# Reading a minibinder's interface, substitution by substitution

The starting design is a 64-residue minibinder that lays one strand along the edge of its target's β-sheet and rests a helix on the sheet's face. The target is an ATP-binding protein from Streptomyces, possibly just one domain of it.

Target sequence: MPSAVRVARETAELALAEWGISAAVRHPVTDPALLILSELVTNSVRHASALSSQITIMYAASRDTFAFGVHDRHPYQPPLYGAMTGGGSGLATVVQLTLELAGTAGVRQDADGGGKSIWVTLPL

Starting design: MKIKGLLIYEIDLKTGKVKRYRFKGVIELEESDDEEETIEKLFDKAEELYEEAKKNPEFFVELN

The two are predicted to dock like this:
Amino acid sequence: MPSAVRVARETAELALAEWGISAAVRHPVTDPALLILSELVTNSVRHASALSSQITIMYAASRDTFAFGVHDRHPYQPPLYGAMTGGGSGLATVVQLTLELAGTAGVRQDADGGGKSIWVTLPL
Amino acid sequence: MKIKGLLIYEIDLKTGKVKRYRFKGVIELEESDDEEETIEKLFDKAEELYEEAKKNPEFFVELN
């Protein structure tokens, strides 16, 4: 099967094109957004299990902001801005790049505590 | 904050199947001084729309 990261990047390209961000003129946010998304999806794939193998990606845009989030059914909420990041180095990259672009990142927990979403906003 | 629309993709890692949910139209959110709070409202609204779409999949899936 194709890698989840490759599939996710394709969905991101479609979303960015849908709202004109990467259409005829590729906005500078595009490549950083794809890298951030790739790291988030890699994190979620590592948490996949036989009982829960779906990840869900949400995309939204306003005039000034491109937002996206990656959801999985693993309950651990990584500290994004804390002194101790969980053993995954990819989330440190997400935070560093998001901050370089003056964006924001966060974690939200499912209502039942069984999963989480990591989201990112990037100024356009 | 006016959101141009919402795209949600379900990716099944076992089968490689992808489902797309596309919501057209403007989503208006009450902004606050705290950007994180505004974004949480976005995700709350997105989850609401997504759960409704799952109840009526023909209505939303055919909007791509």

Binder residues K4, L7, Y9, I11 and L13 form backbone hydrogen bonds with target A61, Y59, I57, I55 and S53, respectively. On the binder's helix, I39 and F43 cover target W119, while E40, D44 and E47 form salt bridges with target R108.

All structures and binding effects here are computed, and none has been tested experimentally. Each mutant is built from and compared with the working design, the best binder so far.

## 1. E10Q and L13A

Binder E10, on the pairing strand, lies against target Q54. L13, in the following loop, touches target V45, S53 and I55. What happens when we neutralize one and shorten the other?

Result: The modelled interaction gets weaker, and the pair is dropped. Q10 only grazes the target, while A13 keeps just its backbone bond. Thinner packing at this end of the strand may be responsible, but this mutant cannot separate the substitutions.

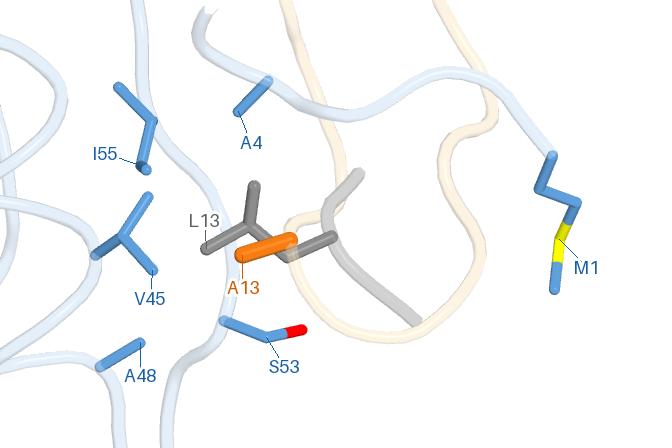
L13A near target V45, S53 and I55, with the old side chain gray, the new one orange and target residues blue. Here and below, any dashes link polar atoms that lie close in one sampled model; the description keeps to bonds found in a majority of the models.

## 2. I8Q and L13V

Strand residue I8 rests on target M58, and L13 reaches target V45, S53 and I55. How do a polar glutamine and a shorter valine fare?

Result: The pair is predicted to diminish binding sharply and is discarded. Q8 still meets M58, and V13 keeps S53 and I55 but loses V45. A polar amide may suit the greasy methionine poorly, although valine could also contribute.

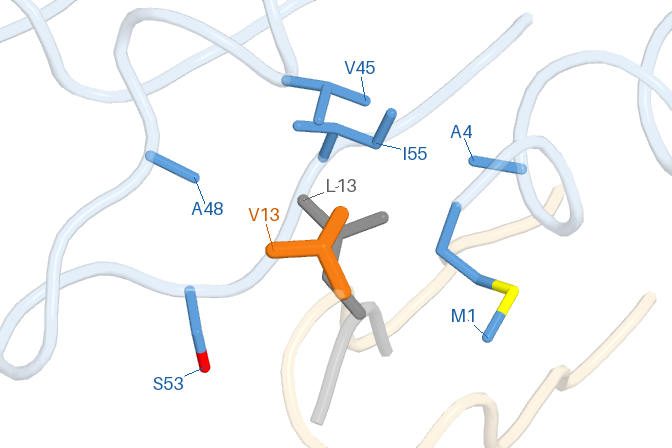
L13V beside target V45, S53 and I55.

## 3. Y9D

The ring of binder Y9 lies against target T11 and Y59. Can a small acid stand in for it?

Result: Predicted binding hardly moves, so Y9 stays. D9 retains the backbone bond to target I57 and hydrogen-bonds to T11 and Y59, which may compensate for the missing ring.

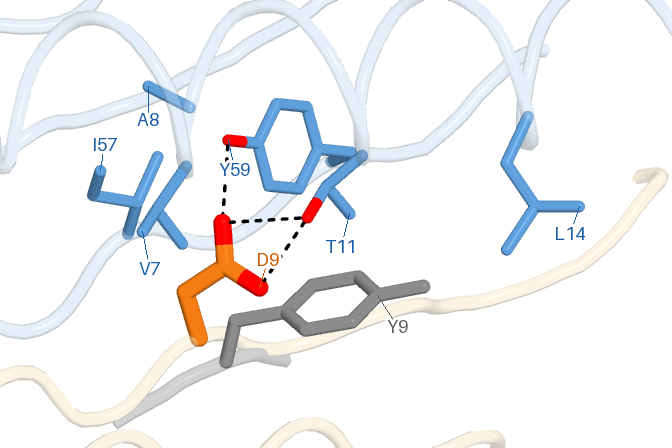
Y9D among target T11, I57 and Y59.

## 4. F43A

From the binder's helix, F43 spans target M58, G69, R108 and W119. What does removing its ring do?

Result: The substitution is predicted to be harmless, though it is not adopted. A43 still touches R108 and W119, and binder I39 gains target T104 and A105. The helix may settle differently to offset the loss.

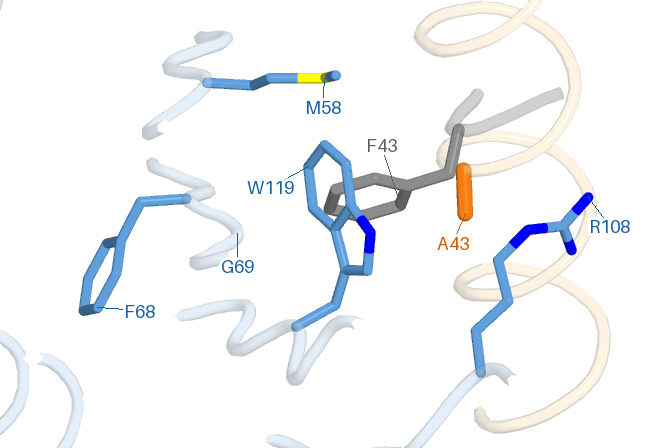
F43A facing target M58, G69, R108 and W119.

## 5. L13A

Return to binder L13 and its contacts with target V45, S53 and I55. What does alanine do by itself?

Result: The modelled interaction is about as strong as before, and leucine stays. A13 keeps its contact and backbone bond with S53, so the larger side chain seems dispensable. The first mutant's loss therefore points to E10Q, alone or in combination.

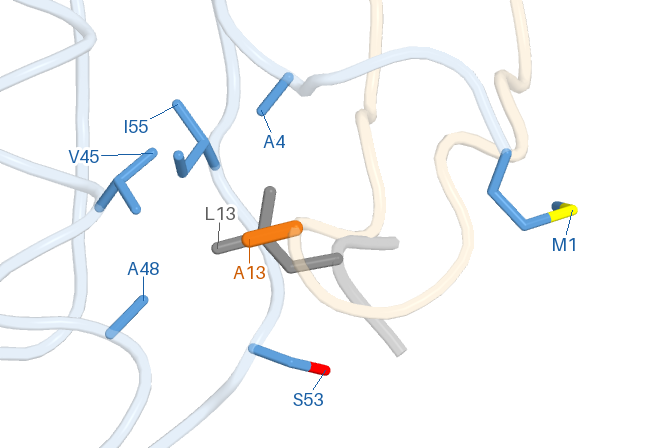
L13A alongside target V45, S53 and I55.

## 6. L6F

Binder L6 sits early in the pairing strand, against target M58. Does an aromatic ring change anything?

Result: The substitution is computed to be neutral and is set aside. F6 adds target A60, but binder I3 and K4 lose contact with target A61 and S62, respectively, perhaps an even trade.

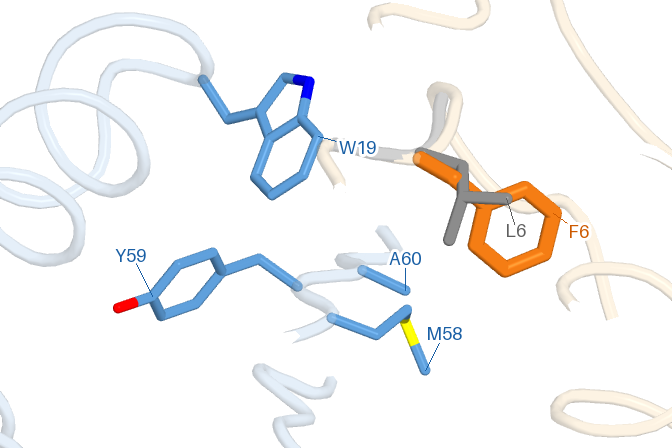
L6F next to target M58 and A60.

## 7. L7A

Binder L7 nestles among target A15, W19 and Y59, between helix and sheet. How does trimming it to a methyl group play out?

Result: Binding is predicted to be essentially unchanged, and L7 remains. A7 still touches W19 and keeps the backbone bond to Y59, while binder G5 gains one to target A61. Strand pairing may matter more here than bulk.

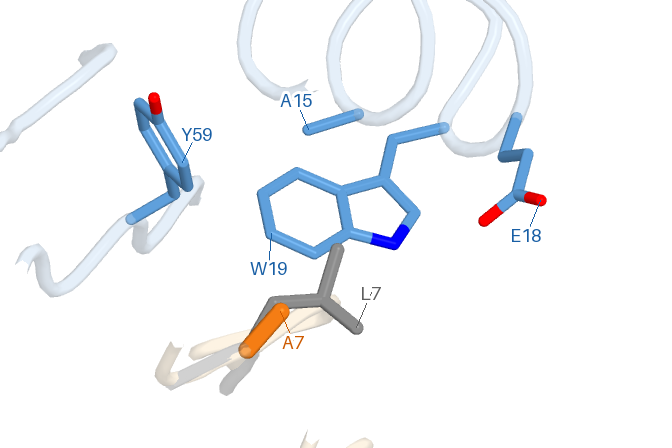
L7A among target A15, W19 and Y59.

## 8. I39V and Y50N

On the binder's helix, I39 covers target W119 and T121, and Y50 leans on target T56. What follows if both shrink?

Result: This pair is computed to be strongly unfavorable and is rejected. V39 keeps T121 but loses W119, and N50 scarcely reaches T56. Reduced packing at two separate points may loosen the helix, though neither substitution is isolated.

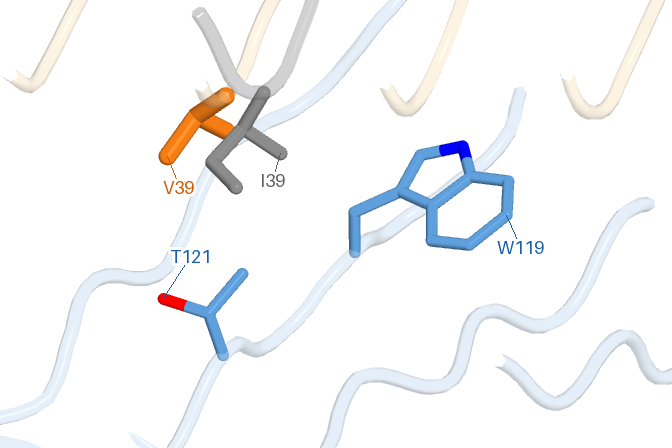
I39V opposite target W119 and T121.

## 9. F43L

Consider again binder F43, over target M58, G69, R108 and W119. How does leucine compare?

Result: The computed interaction holds steady, and F43 is retained. L43 keeps all those neighbors except G69. Together with the alanine mutant, this suggests that the ring is optional.

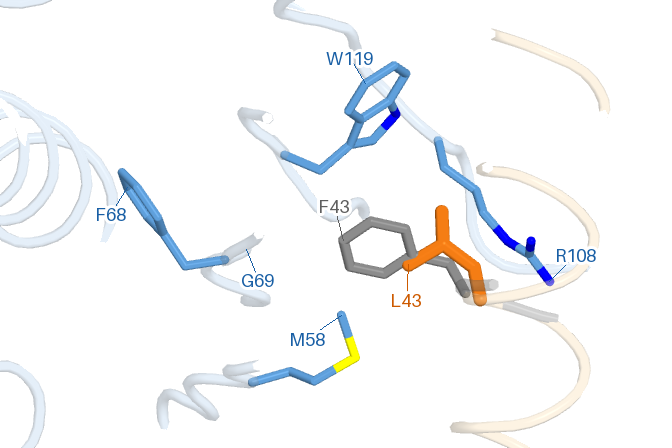
F43L facing target M58, R108 and W119.

## 10. K4P

Binder loop residue K4 touches target W19 and S62, and its backbone bonds to target A61. What does proline do here?

Result: Proline is predicted to be harmful, so lysine stays. P4 merely brushes W19 and A61, and the hydrogen bond is gone. Proline restricts the backbone and has no amide hydrogen, which probably disrupts the pairing.

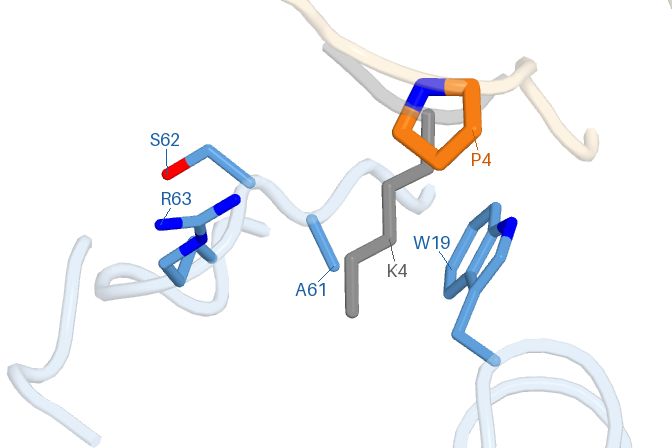
K4P near target W19, A61 and S62.

## 11. R22Y

R22, on the binder's third strand, forms a salt bridge with target E18. Can an uncharged tyrosine serve instead?

Result: The exchange is computed to make little difference and is not kept. Y22 hydrogen-bonds to target E18 and W19, plausibly replacing what the charge pair supplies.

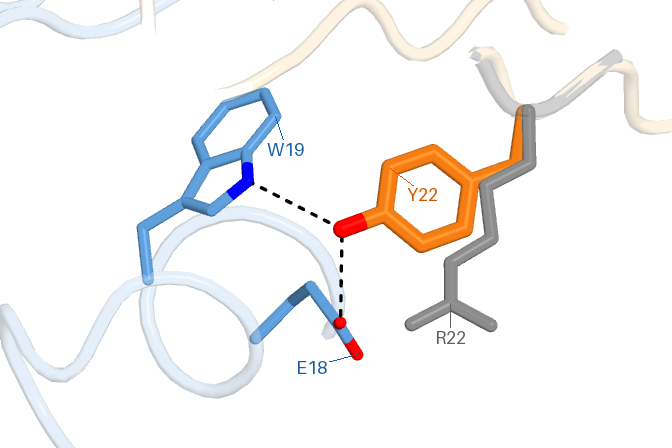
R22Y beside target E18 and W19.

## 12. E35I

Binder helix residue E35 hydrogen-bonds to target T104 and T121. What if its side chain becomes pure hydrocarbon?

Result: Modelled binding stays level, and the working design keeps E35. I35 gives up the hydrogen bonds but rests against T104. Those bonds may be worth little more than bonds to water.

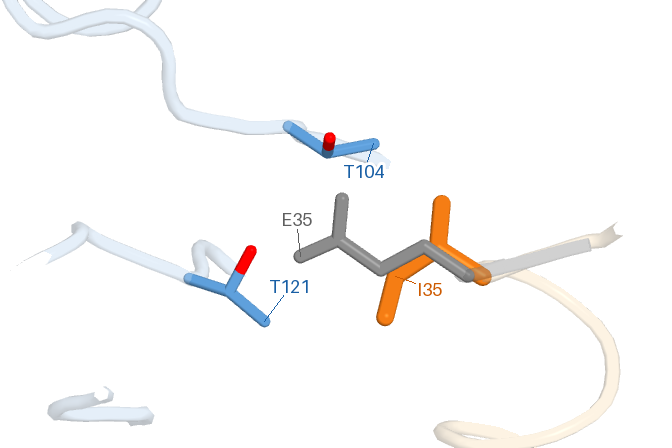
E35I next to target T104 and T121.

## 13. Y9F and K14E

Binder Y9 contacts target T11 and Y59, while loop residue K14 touches target S53. What comes of removing the hydroxyl from one and reversing the other's charge?

Result: The modelled interaction gets stronger, and this mutant becomes the working design. F9 keeps tyrosine's contacts and adds target L14, while binder E14 still touches S53. A less polar ring may suit that leucine, but the charge reversal could matter too.

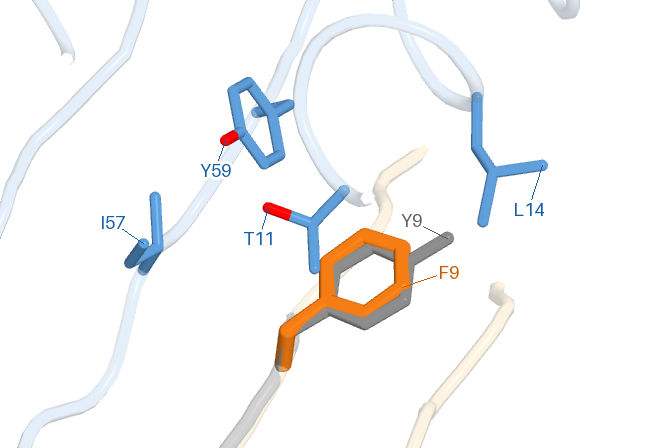
Y9F among target T11, L14, I57 and Y59.

## 14. E36Q and E40M

In the binder's helix, E36 lies against target W119, and E40 forms a salt bridge with target R108. How does the interface respond to replacing both acids?

Result: The pair is predicted to diminish binding and is left behind. Q36 loses W119 and only skims target T104 and A105. M40 touches R108 without a salt bridge. Less negative charge near that arginine is a possible cause, but each substitution's share is unknown.

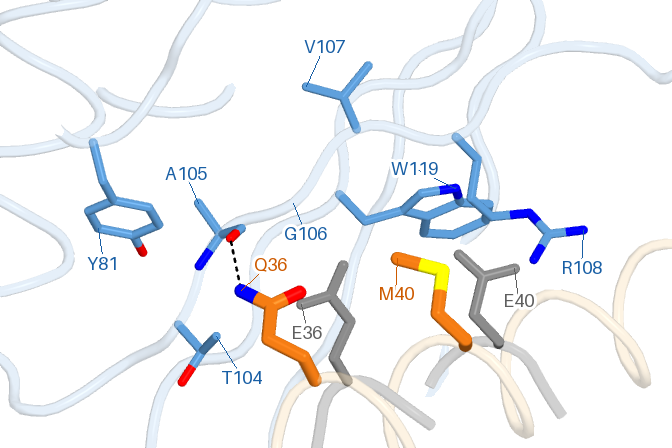
E36Q and E40M near target T104, A105, R108 and W119.

## 15. K24P

K24 sits in a binder loop and makes no lasting contact with the target. Does proline matter here?

Result: It is predicted to boost binding and joins the working design. P24 has no lasting target contact either, and binder Y50 loses target T56, so contacts do not explain the gain. Proline may stiffen the loop in a useful shape.

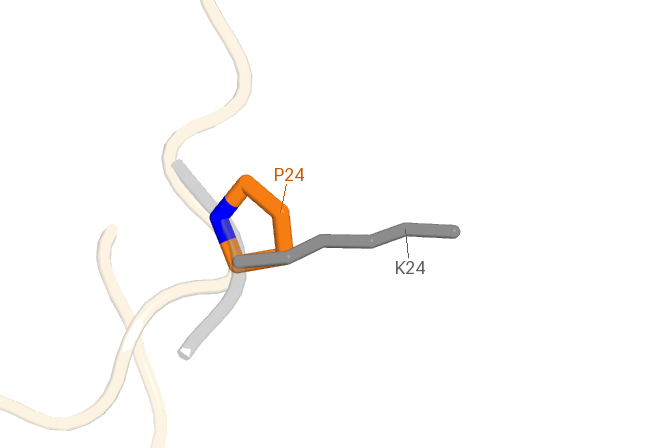
K24P, with no target residue close enough to draw.

## 16. D12N and E40T

Binder strand residue D12 just grazes target S53, and E40 pairs with target R108. What happens when these two acids become neutral?

Result: The pair is predicted to be harmless but is not carried forward. N12 remains marginal, and T40 hardly reaches R108. The E40 salt bridge thus seems dispensable, perhaps because binder D44 and E47 also engage that arginine.

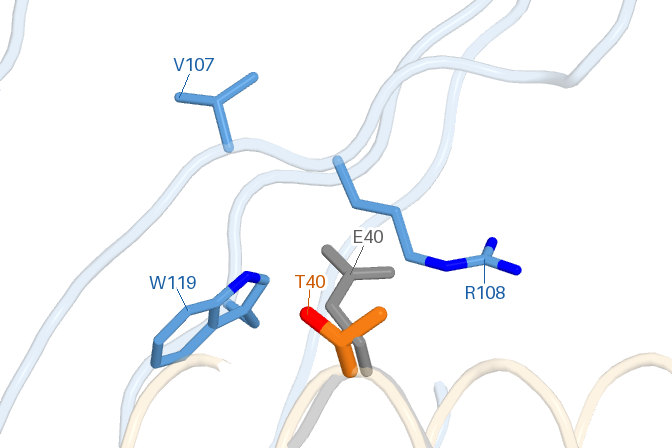
E40T near target V107, R108 and W119.

## 17. M1S and I3M

On the binder's first strand, M1 lightly brushes target S62 and T65, and I3 now only skims target A60, A61 and S62. How do serine and methionine fare?

Result: The combination is computed to be unfavorable, and the working design stands. S1 makes no persistent contact, while M3 settles against A60, A61 and S62. Binder K4 gains a backbone hydrogen bond to target W19, and E40 loses its packing against target R108. These mixed changes leave the decline unexplained.

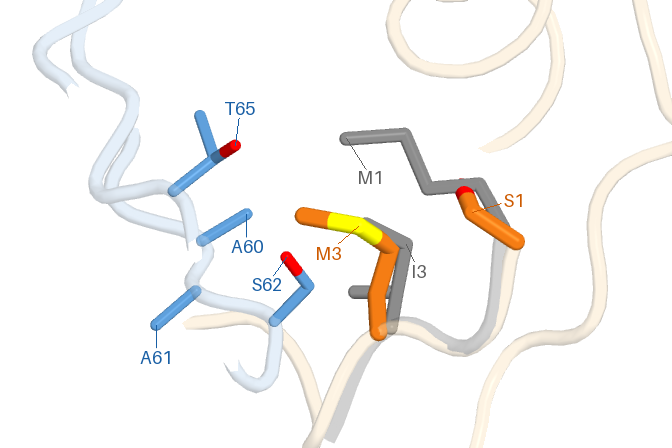
M1S and I3M with target A60, A61, S62 and T65.

## What this target asks of a binder

The overall best design carries Y9F, K14E and K24P. It is predicted to bind far better than the start, and its interface is modelled with confidence.

Final design: MKIKGLLIFEIDLETGKVKRYRFPGVIELEESDDEEETIEKLFDKAEELYEEAKKNPEFFVELN

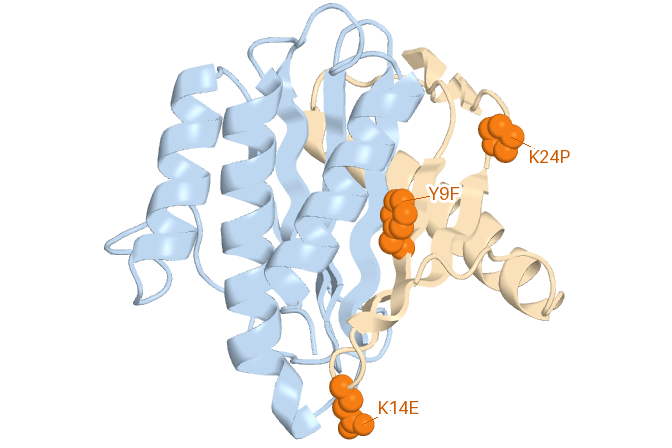
The whole final complex, with the target pale blue, the binder pale orange and the Y9F, K14E and K24P side chains as orange spheres.

The predictions favor a binder that extends the target's sheet through backbone bonds at binder positions 4, 7, 9, 11 and 13. In the best design, hydrophobic I8 meets target M58, F9 reaches target T11, L14 and Y59, and I11, never varied, fits between the target's helix and strand. Binder F9 is favored together with E14, as is proline at position 24, away from the interface.

On the binder's helix, the predictions favor keeping I39, over target W119 and T121, together with Y50, and keeping acidic side chains near target R108. Binder positions 7, 13 and 43 each tolerate alanine, and positions 22 and 35 need no charge.

They disfavor proline at binder position 4 and the pairs E10Q with L13A, E36Q with E40M, and M1S with I3M. The largest predicted losses come from I8Q with L13V and I39V with Y50N, each of which shortens one hydrophobic side chain and replaces another with a polar amide.